A tryptophan, the only one in the target, lay on a strand at one side of the binding site, near a hydrophobic patch bordered by acidic residues. The target was a bacterial MoaD/ThiS family protein, and its partner was a helical minibinder of 70 residues. Every statement about binding here came from a prediction, with structures and outcomes alike computed rather than measured.

Target sequence: MPEVWLPPKMQRLIGGQDRVMVAGNTVRKIIDNLEEMYPGIKYELYYEEEDLLMPGISVIIDGEPSQLGLLEHVREDSEVHFLPALGGGI

Starting binder: SRRELFRRFHRKLGRGDPTAEEFEAFLDELLEQEDFSDRQIRRIARVVYAAFRGDPAILERFLRRVRRRR

Co-folded model of the target and the binder:
Amino acid sequence: MPEVWLPPKMQRLIGGQDRVMVAGNTVRKIIDNLEEMYPGIKYELYYEEEDLLMPGISVIIDGEPSQLGLLEHVREDSEVHFLPALGGGI
Amino acid sequence: SRRELFRRFHRKLGRGDPTAEEFEAFLDELLEQEDFSDRQIRRIARVVYAAFRGDPAILERFLRRVRRRR
Repeated sequence: MPEVWLPPKMQRLIGGQDRVMVAGNTVRKIIDNLEEMYPGIKYELYYEEEDLLMPGISVIIDGEPSQLGLLEHVREDSEVHFLPALGGGI
Repeated sequence: SRRELFRRFHRKLGRGDPTAEEFEAFLDELLEQEDFSDRQIRRIARVVYAAFRGDPAILERFLRRVRRRR
């Protein structure tokens, strides 16, 4: 299973852990599976109005910043980091 | 290692904003990774900058250093 690291603000939703093992071969499927495991977490990661990652969330997979967002492929041994993307916003 | 670099970075975000010295140390360690191309290094630096609300002058000097490596 991919190892998924969540932004600090969301870690309460998974019992205070910084990471969780989550099935899925795309970022979208990982988010959907996270929601099944921890109801409410998809609201933090997914922007329903545009069918995109939430504005202010970025994802790095195995050290590579995602270009495809929800469509990005994930391997079974991947390490997925969801990060805040707050820079320069003022 | 690559994994340890990103794990430390992610945990640092949980403790609050990094200092300018901590941001610069991450960037120096990133340059030491032999598995990344210059393009990947630049992309990672921008994502980390955005996540840390980093100092733009530190980012700009770093990006110049990446160009000068050749």

Binder helix 1 set R7, H10 and R11 against that tryptophan, target W5, and placed F6 on target I60, G63 and H81. Binder R3 and R7 formed salt bridges with target E79, while helix 3 covered target E64 and P65 and reached the target's C-terminal tail. Each design was made from the best one so far, called the parent, and compared with it.

F6->Q/G14->L/R43->S was worth a look, because it greatly impaired predicted binding. The design had no reliable pose. Glutamine put a polar group where binder F6 had packed, serine removed the charge that had paired with target E64, and leucine added bulk near target P8. Any of these could have been responsible, and the starting design remained the parent.

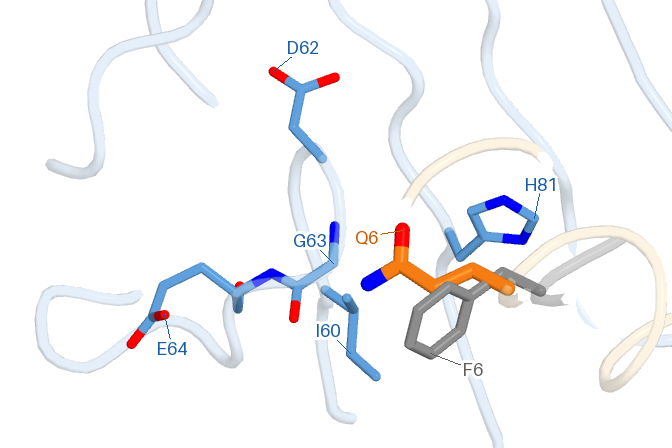
F6->Q, laid onto the parent's pose near target I60, G63 and H81, with the old side chain gray, the new one orange and target residues blue. Throughout, dashed lines are the polar contacts of just the one model drawn; some don't hold up in repeat predictions, and the text doesn't count them.

G14->S made the binder bind the target better in the prediction. The glycine, in helix 1, had only grazed target P8, whereas serine formed a hydrogen bond to target Q11. A small hydroxyl suits a neighboring amide, and the new bond probably explained the gain, although binder R53 also settled against target L86 and binder R3 lost its salt bridge to target E79. This design became the parent.

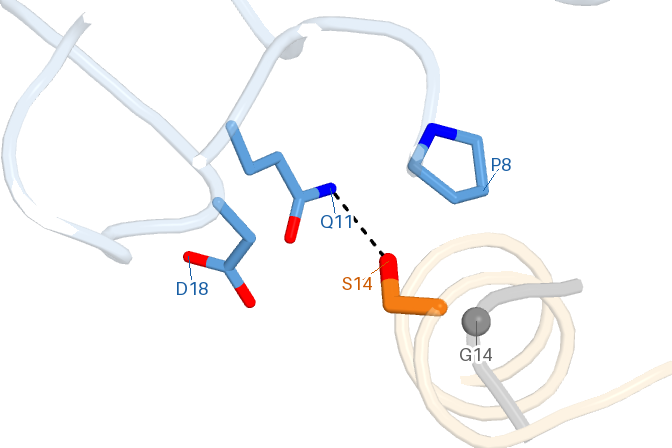
G14->S beside target P8, Q11 and D18.

R7->V/R53->V was predicted to be strongly affinity-reducing, and the binder could not be placed with confidence. Binder R7 had lain on target W5 while bridging to target E3 and E79, a double role that a short, uncharged valine could hardly fill. That seemed the likelier cause, but the loop residue R53 had also touched target L86. Neither edit was kept.

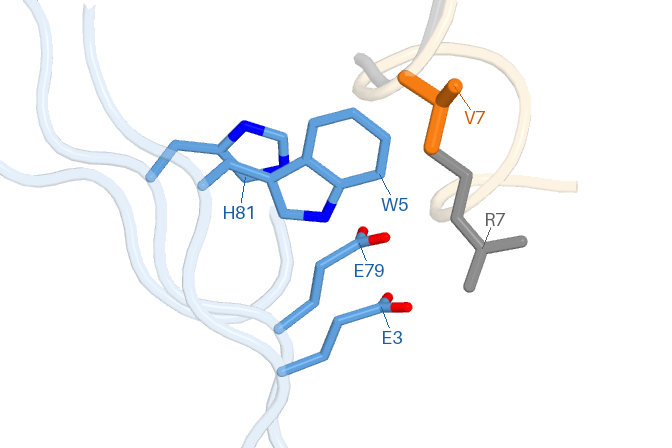
R7->V among target E3, W5, E79 and H81.

Carrying S14->Q/R43->P, the binder was expected to bind worse than the parent. Its pose was uncertain, leaving only the old contacts as a guide. Glutamine may have been too long to reproduce the serine's bond to target Q11. Proline, which tends to disrupt helices, replaced a helix 3 arginine that had engaged target E64, P65 and Q67. The parent stood.

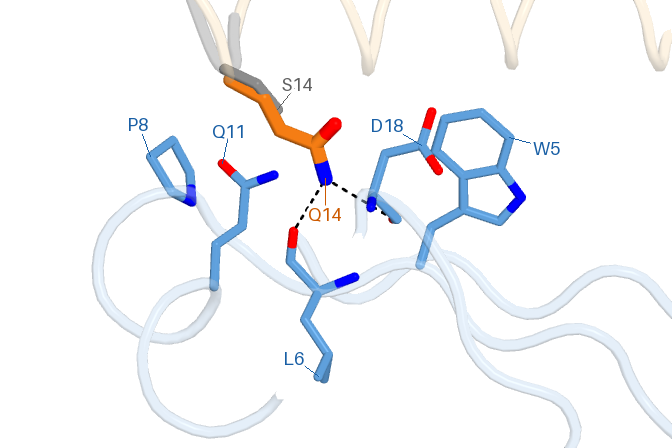
S14->Q near target W5, P8, Q11 and D18.

For F36->L/I44->V/A50->G, the computed call was better. All three side chains became smaller. Binder position 36, in a loop, gave up a marginal touch on target G63, and V44 kept the packing on target P65. At binder position 50, alanine had made a backbone hydrogen bond with target L86, and glycine bonded to G87 as well, perhaps because the tail could approach more closely. Binder R3 also regained its bridge to target E79, and binder L59 met target I90. No edit could be credited alone, and all were carried forward.

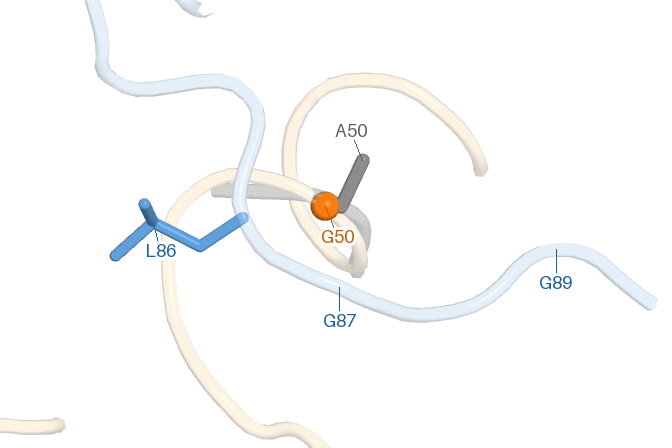
A50->G alongside target L86, G87 and G89.

When L13->F/G50->W was introduced into the parent, predicted binding declined sharply. No dependable pose emerged. Binder L13, in helix 1, had rested on target P8 and P84, and binder G50 had lain backbone to backbone with the target's tail. An aromatic ring may have crowded either place, and the edits were dropped.

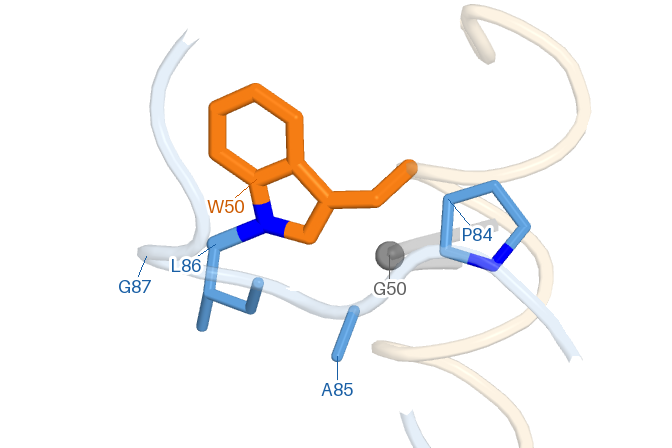
G50->W next to target P84, A85, L86 and G87.

A20->D/Q40->R/V47->I deserved attention because it severely weakened modelled binding. Binder position 20, in helix 2, had no lasting target contact before or after. In helix 3, R40 turned a hydrogen bond with target E64 into a salt bridge, and I47 kept target I60 while trading P65 for S58. Binder R2 also gained a bridge to target E64, and binder G50 lost its bond to target G87. These contacts did not readily explain so large a loss. The parent was retained.

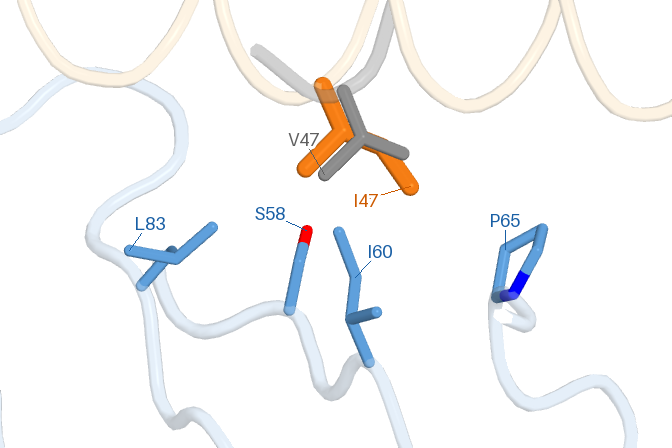
V47->I with target S58, I60, P65 and L83.

R7->Y made the binder bind far worse in the prediction, with no trustworthy pose, and was discarded. This single edit showed that binder position 7 mattered in its own right. Tyrosine could in principle pack on target W5, but it could not form salt bridges with target E3 or E79. Together with the earlier valine, it suggested a need for a long, positively charged side chain.

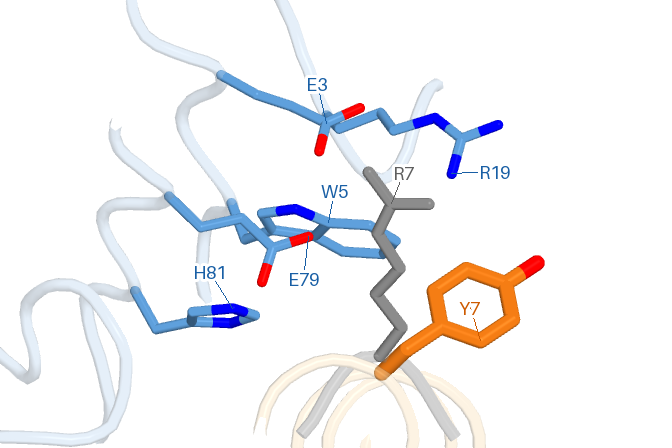
R7->Y near target E3, W5, R19 and E79.

S14->L/R39->E/G50->S was computed to be strongly affinity-reducing. Binder L14 packed against target W5, P8, Q11 and D18 but gave up the hydrogen bond to Q11. Binder S50 still bonded to the backbone of target L86, though no longer to G87, and binder E39 lost the arginine's faint contact with target Q67. Wider packing apparently did not make up for the lost polar contacts, although the charge reversal in helix 3 may also have contributed. None of the edits survived.

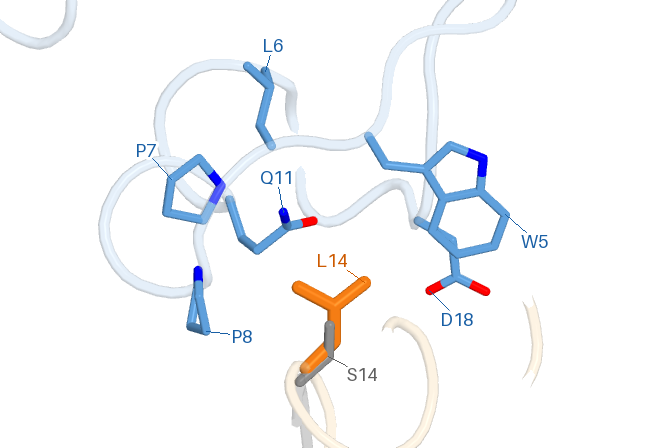
S14->L beside target W5, P8, Q11 and D18.

Carrying H10->W, the binder was predicted to bind far worse than the parent. The histidine had sat at the heart of the site, packed on target W5, H81 and L83 and hydrogen-bonded to target H81 and the backbone of L6. Its compact ring can both donate and accept a hydrogen bond, whereas tryptophan's ring nitrogen only donates. The larger ring probably did not fit either. The design had no convincing pose and was set aside.

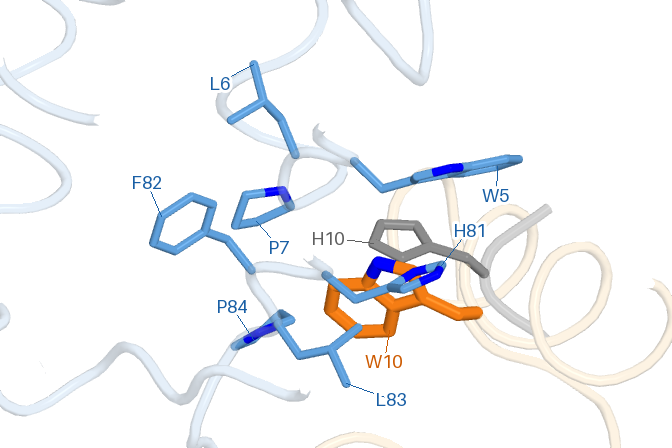
H10->W, laid onto the parent's pose among target W5, L6, H81 and L83.

For R3->N/G50->W/A51->W, the predicted call was much worse, and the binder's placement was unresolved. Asparagine lacked the reach and charge with which binder R3 had bridged target D62 and E79. The tryptophans replaced very small helix 3 residues beside the target's tail, where they may have clashed. These effects could not be separated, and the parent stayed.

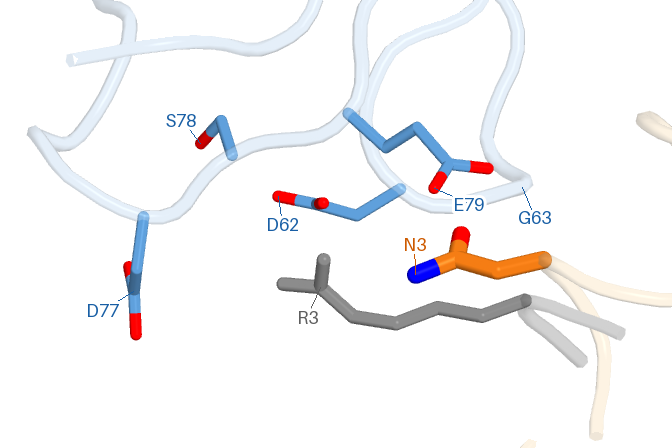
R3->N near target D62, D77 and E79.

When Y49->L was introduced into the parent, computed binding fell steeply. The tyrosine, in helix 3, had only brushed target G88 and I90, and leucine made no stable contact. Yet binder G50 lost its backbone bonds to target L86 and G87, and binder L13 lost target P84. The ring may therefore have helped hold the tail in place despite touching it so lightly. Tyrosine was retained.

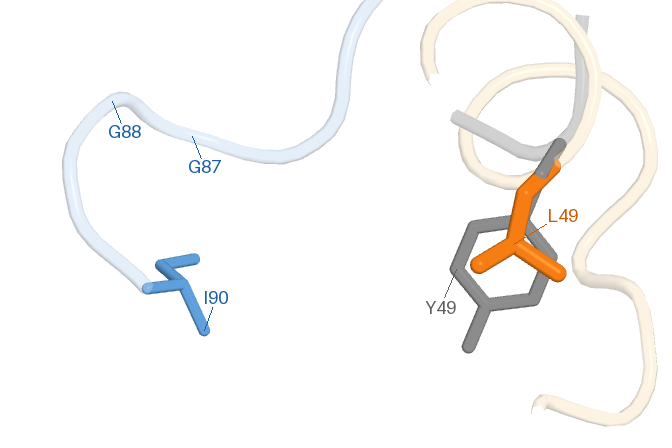
Y49->L alongside target G87, G88 and I90.

F6->V/V47->I merited a look, because it greatly improved predicted binding. Binder V6 still packed on target I60, G63 and H81, while binder I47 kept target I60, left P65 and reached S58 and L83. Elsewhere, binder R2 gained a bridge to target E64, binder R7 lost its bridge to target E3, and binder L13 left target P84.

Both edited residues touched target I60, so shrinking one may have made room for enlarging the other. V47->I had already appeared in a design that fared much worse, with different companions, and neither edit was tested alone. The credit belonged to the pair, which entered the parent.

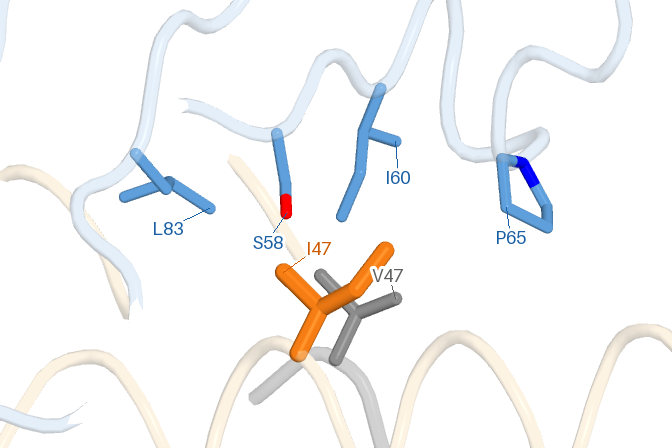
V47->I amid target S58, I60, P65 and L83.

P18->M/A25->S made the binder bind no differently, as far as the prediction could tell. Binder position 18 lay in a loop and position 25 in helix 2, and neither held a target contact before or after, which fitted the neutral result. Binder R53 picked up packing on target L86 without evident benefit, and the parent was unchanged.

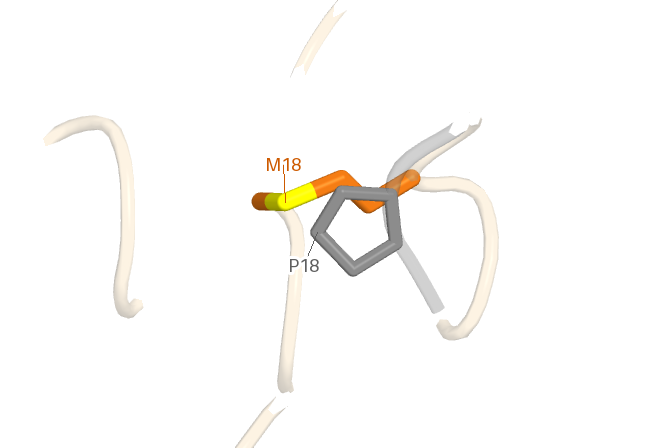
P18->M, with no target residue close enough to be drawn.

R2->A/Q33->E was predicted to be roughly affinity-neutral. At the start of helix 1, alanine still touched target G63 but lost the arginine's salt bridge to target E64 and its bond to the backbone of D62. Binder Q40 also lost its hydrogen bond to target E64, while binder loop position 33 stayed out of contact. The lost interactions seemed dispensable, but the edits offered no gain and were not adopted.

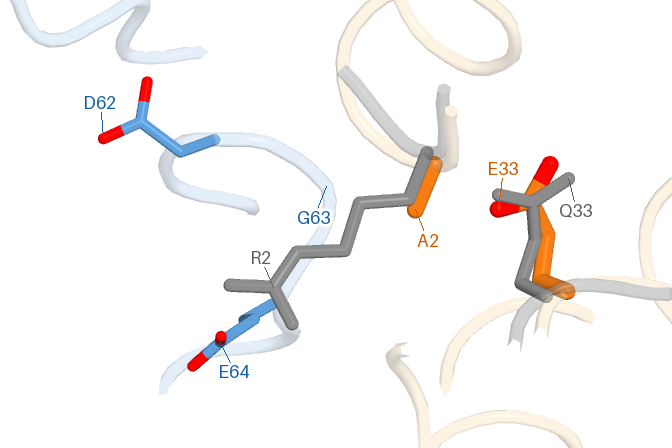
The R2->A/Q33->E design, with target D62, G63 and E64 drawn.

Carrying R2->A alone, the binder was expected to bind much like the parent, which again stayed in place. The same polar contacts disappeared, and binder V6 also lost target G63. This argued against Q33->E having masked a penalty. Salt bridges at the edge of an interface compete with water and often add little, which may have been the case for binder R2.

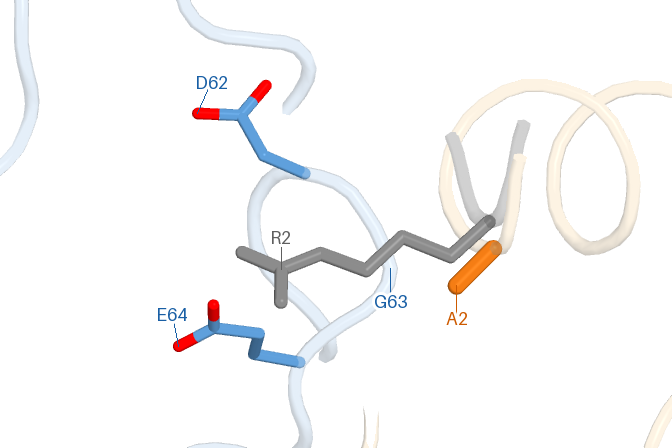
R2->A beside target D62, G63 and E64.

For R3->K/I47->V/G50->Y, the modelled call was far worse, with no credible pose. Lysine kept the charge of binder R3 but lacked its broad guanidinium group, well suited to target D62, E79 and the backbone of D77. Valine undid part of the earlier paired edit, and tyrosine put bulk beside the target's tail. Each was a plausible cause, and none was kept.

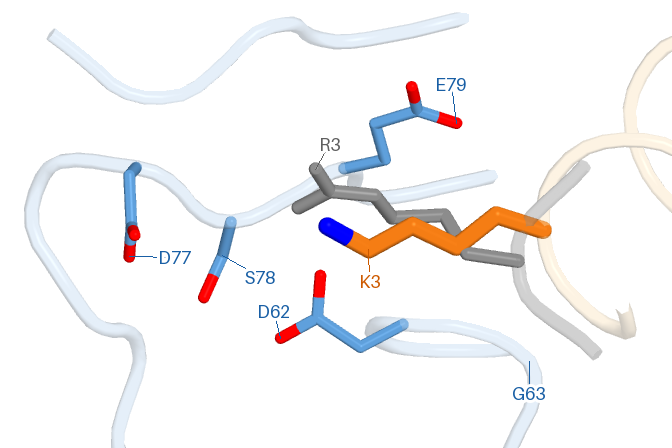
R3->K among target D62, D77, S78 and E79.

When R3->H/R53->T was introduced into the parent, predicted binding declined greatly. Binder H3 still packed on target D62 but lost the salt bridges to target D62 and E79 and the bond to the backbone of D77. Binder V6 and Q40 also lost contacts with target G63 and E64, respectively. Since binder R53 had scarcely touched target G87, the short, largely uncharged histidine was the likelier cause. The parent was kept.

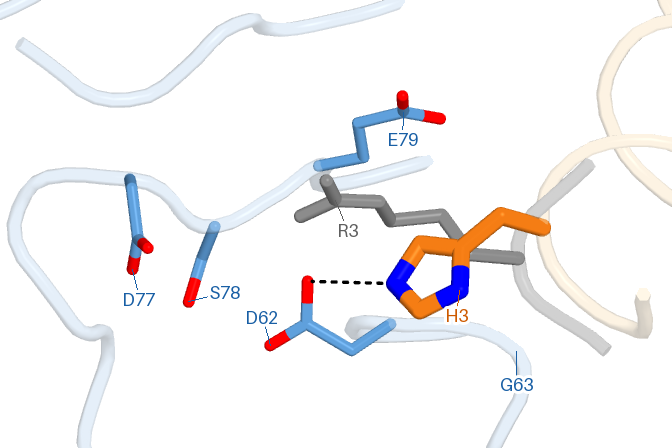
R3->H near target D62, D77, S78 and E79.

The best design overall carried F6->V/G14->S/F36->L/I44->V/V47->I/A50->G. It was predicted to bind far better than the start, with a confidently modelled interface.

Final binder: SRRELVRRFHRKLSRGDPTAEEFEAFLDELLEQEDLSDRQIRRVARIVYGAFRGDPAILERFLRRVRRRR

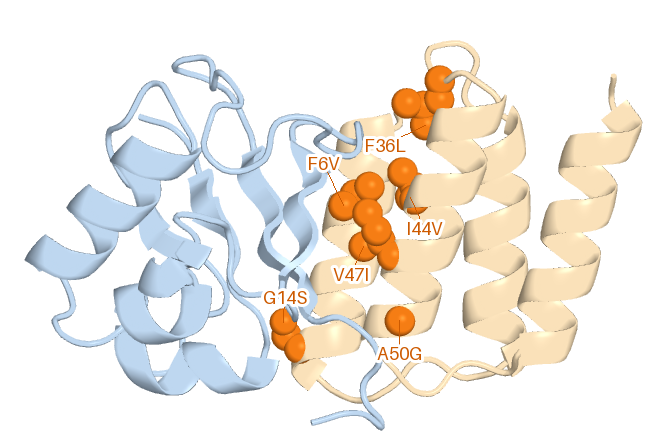
The whole final complex, with the target pale blue, the binder pale orange and the side chains that differ from the start as orange spheres.

Against this target, the predictions favored a binder whose helix 1 combined packing with well-placed polar groups. That meant arginine at position 3 for target D62 and E79, arginine at 7 for target W5 and E79, histidine at 10 for target H81 and the backbone of L6, and serine at 14 for target Q11. Single edits supported the choices at 7, 10 and 14, whereas position 3 was only ever changed in company. The arginine at binder position 2 was optional.

Over target I60, P65 and L83, the predictions favored medium-sized aliphatic side chains, with binder V6 and I47 as a pair and V44 beside them. Along the target's tail, they favored tyrosine at binder position 49 and glycine at 50, whose backbone bonded to target L86 and G87. Every design with a residue larger than alanine at 50 fared much worse, though each carried other edits too. The changes to avoid, by these predictions, were bulk at binder positions 10, 14 and 50, replacement of the arginines at 3 and 7, and loss of the tyrosine at 49.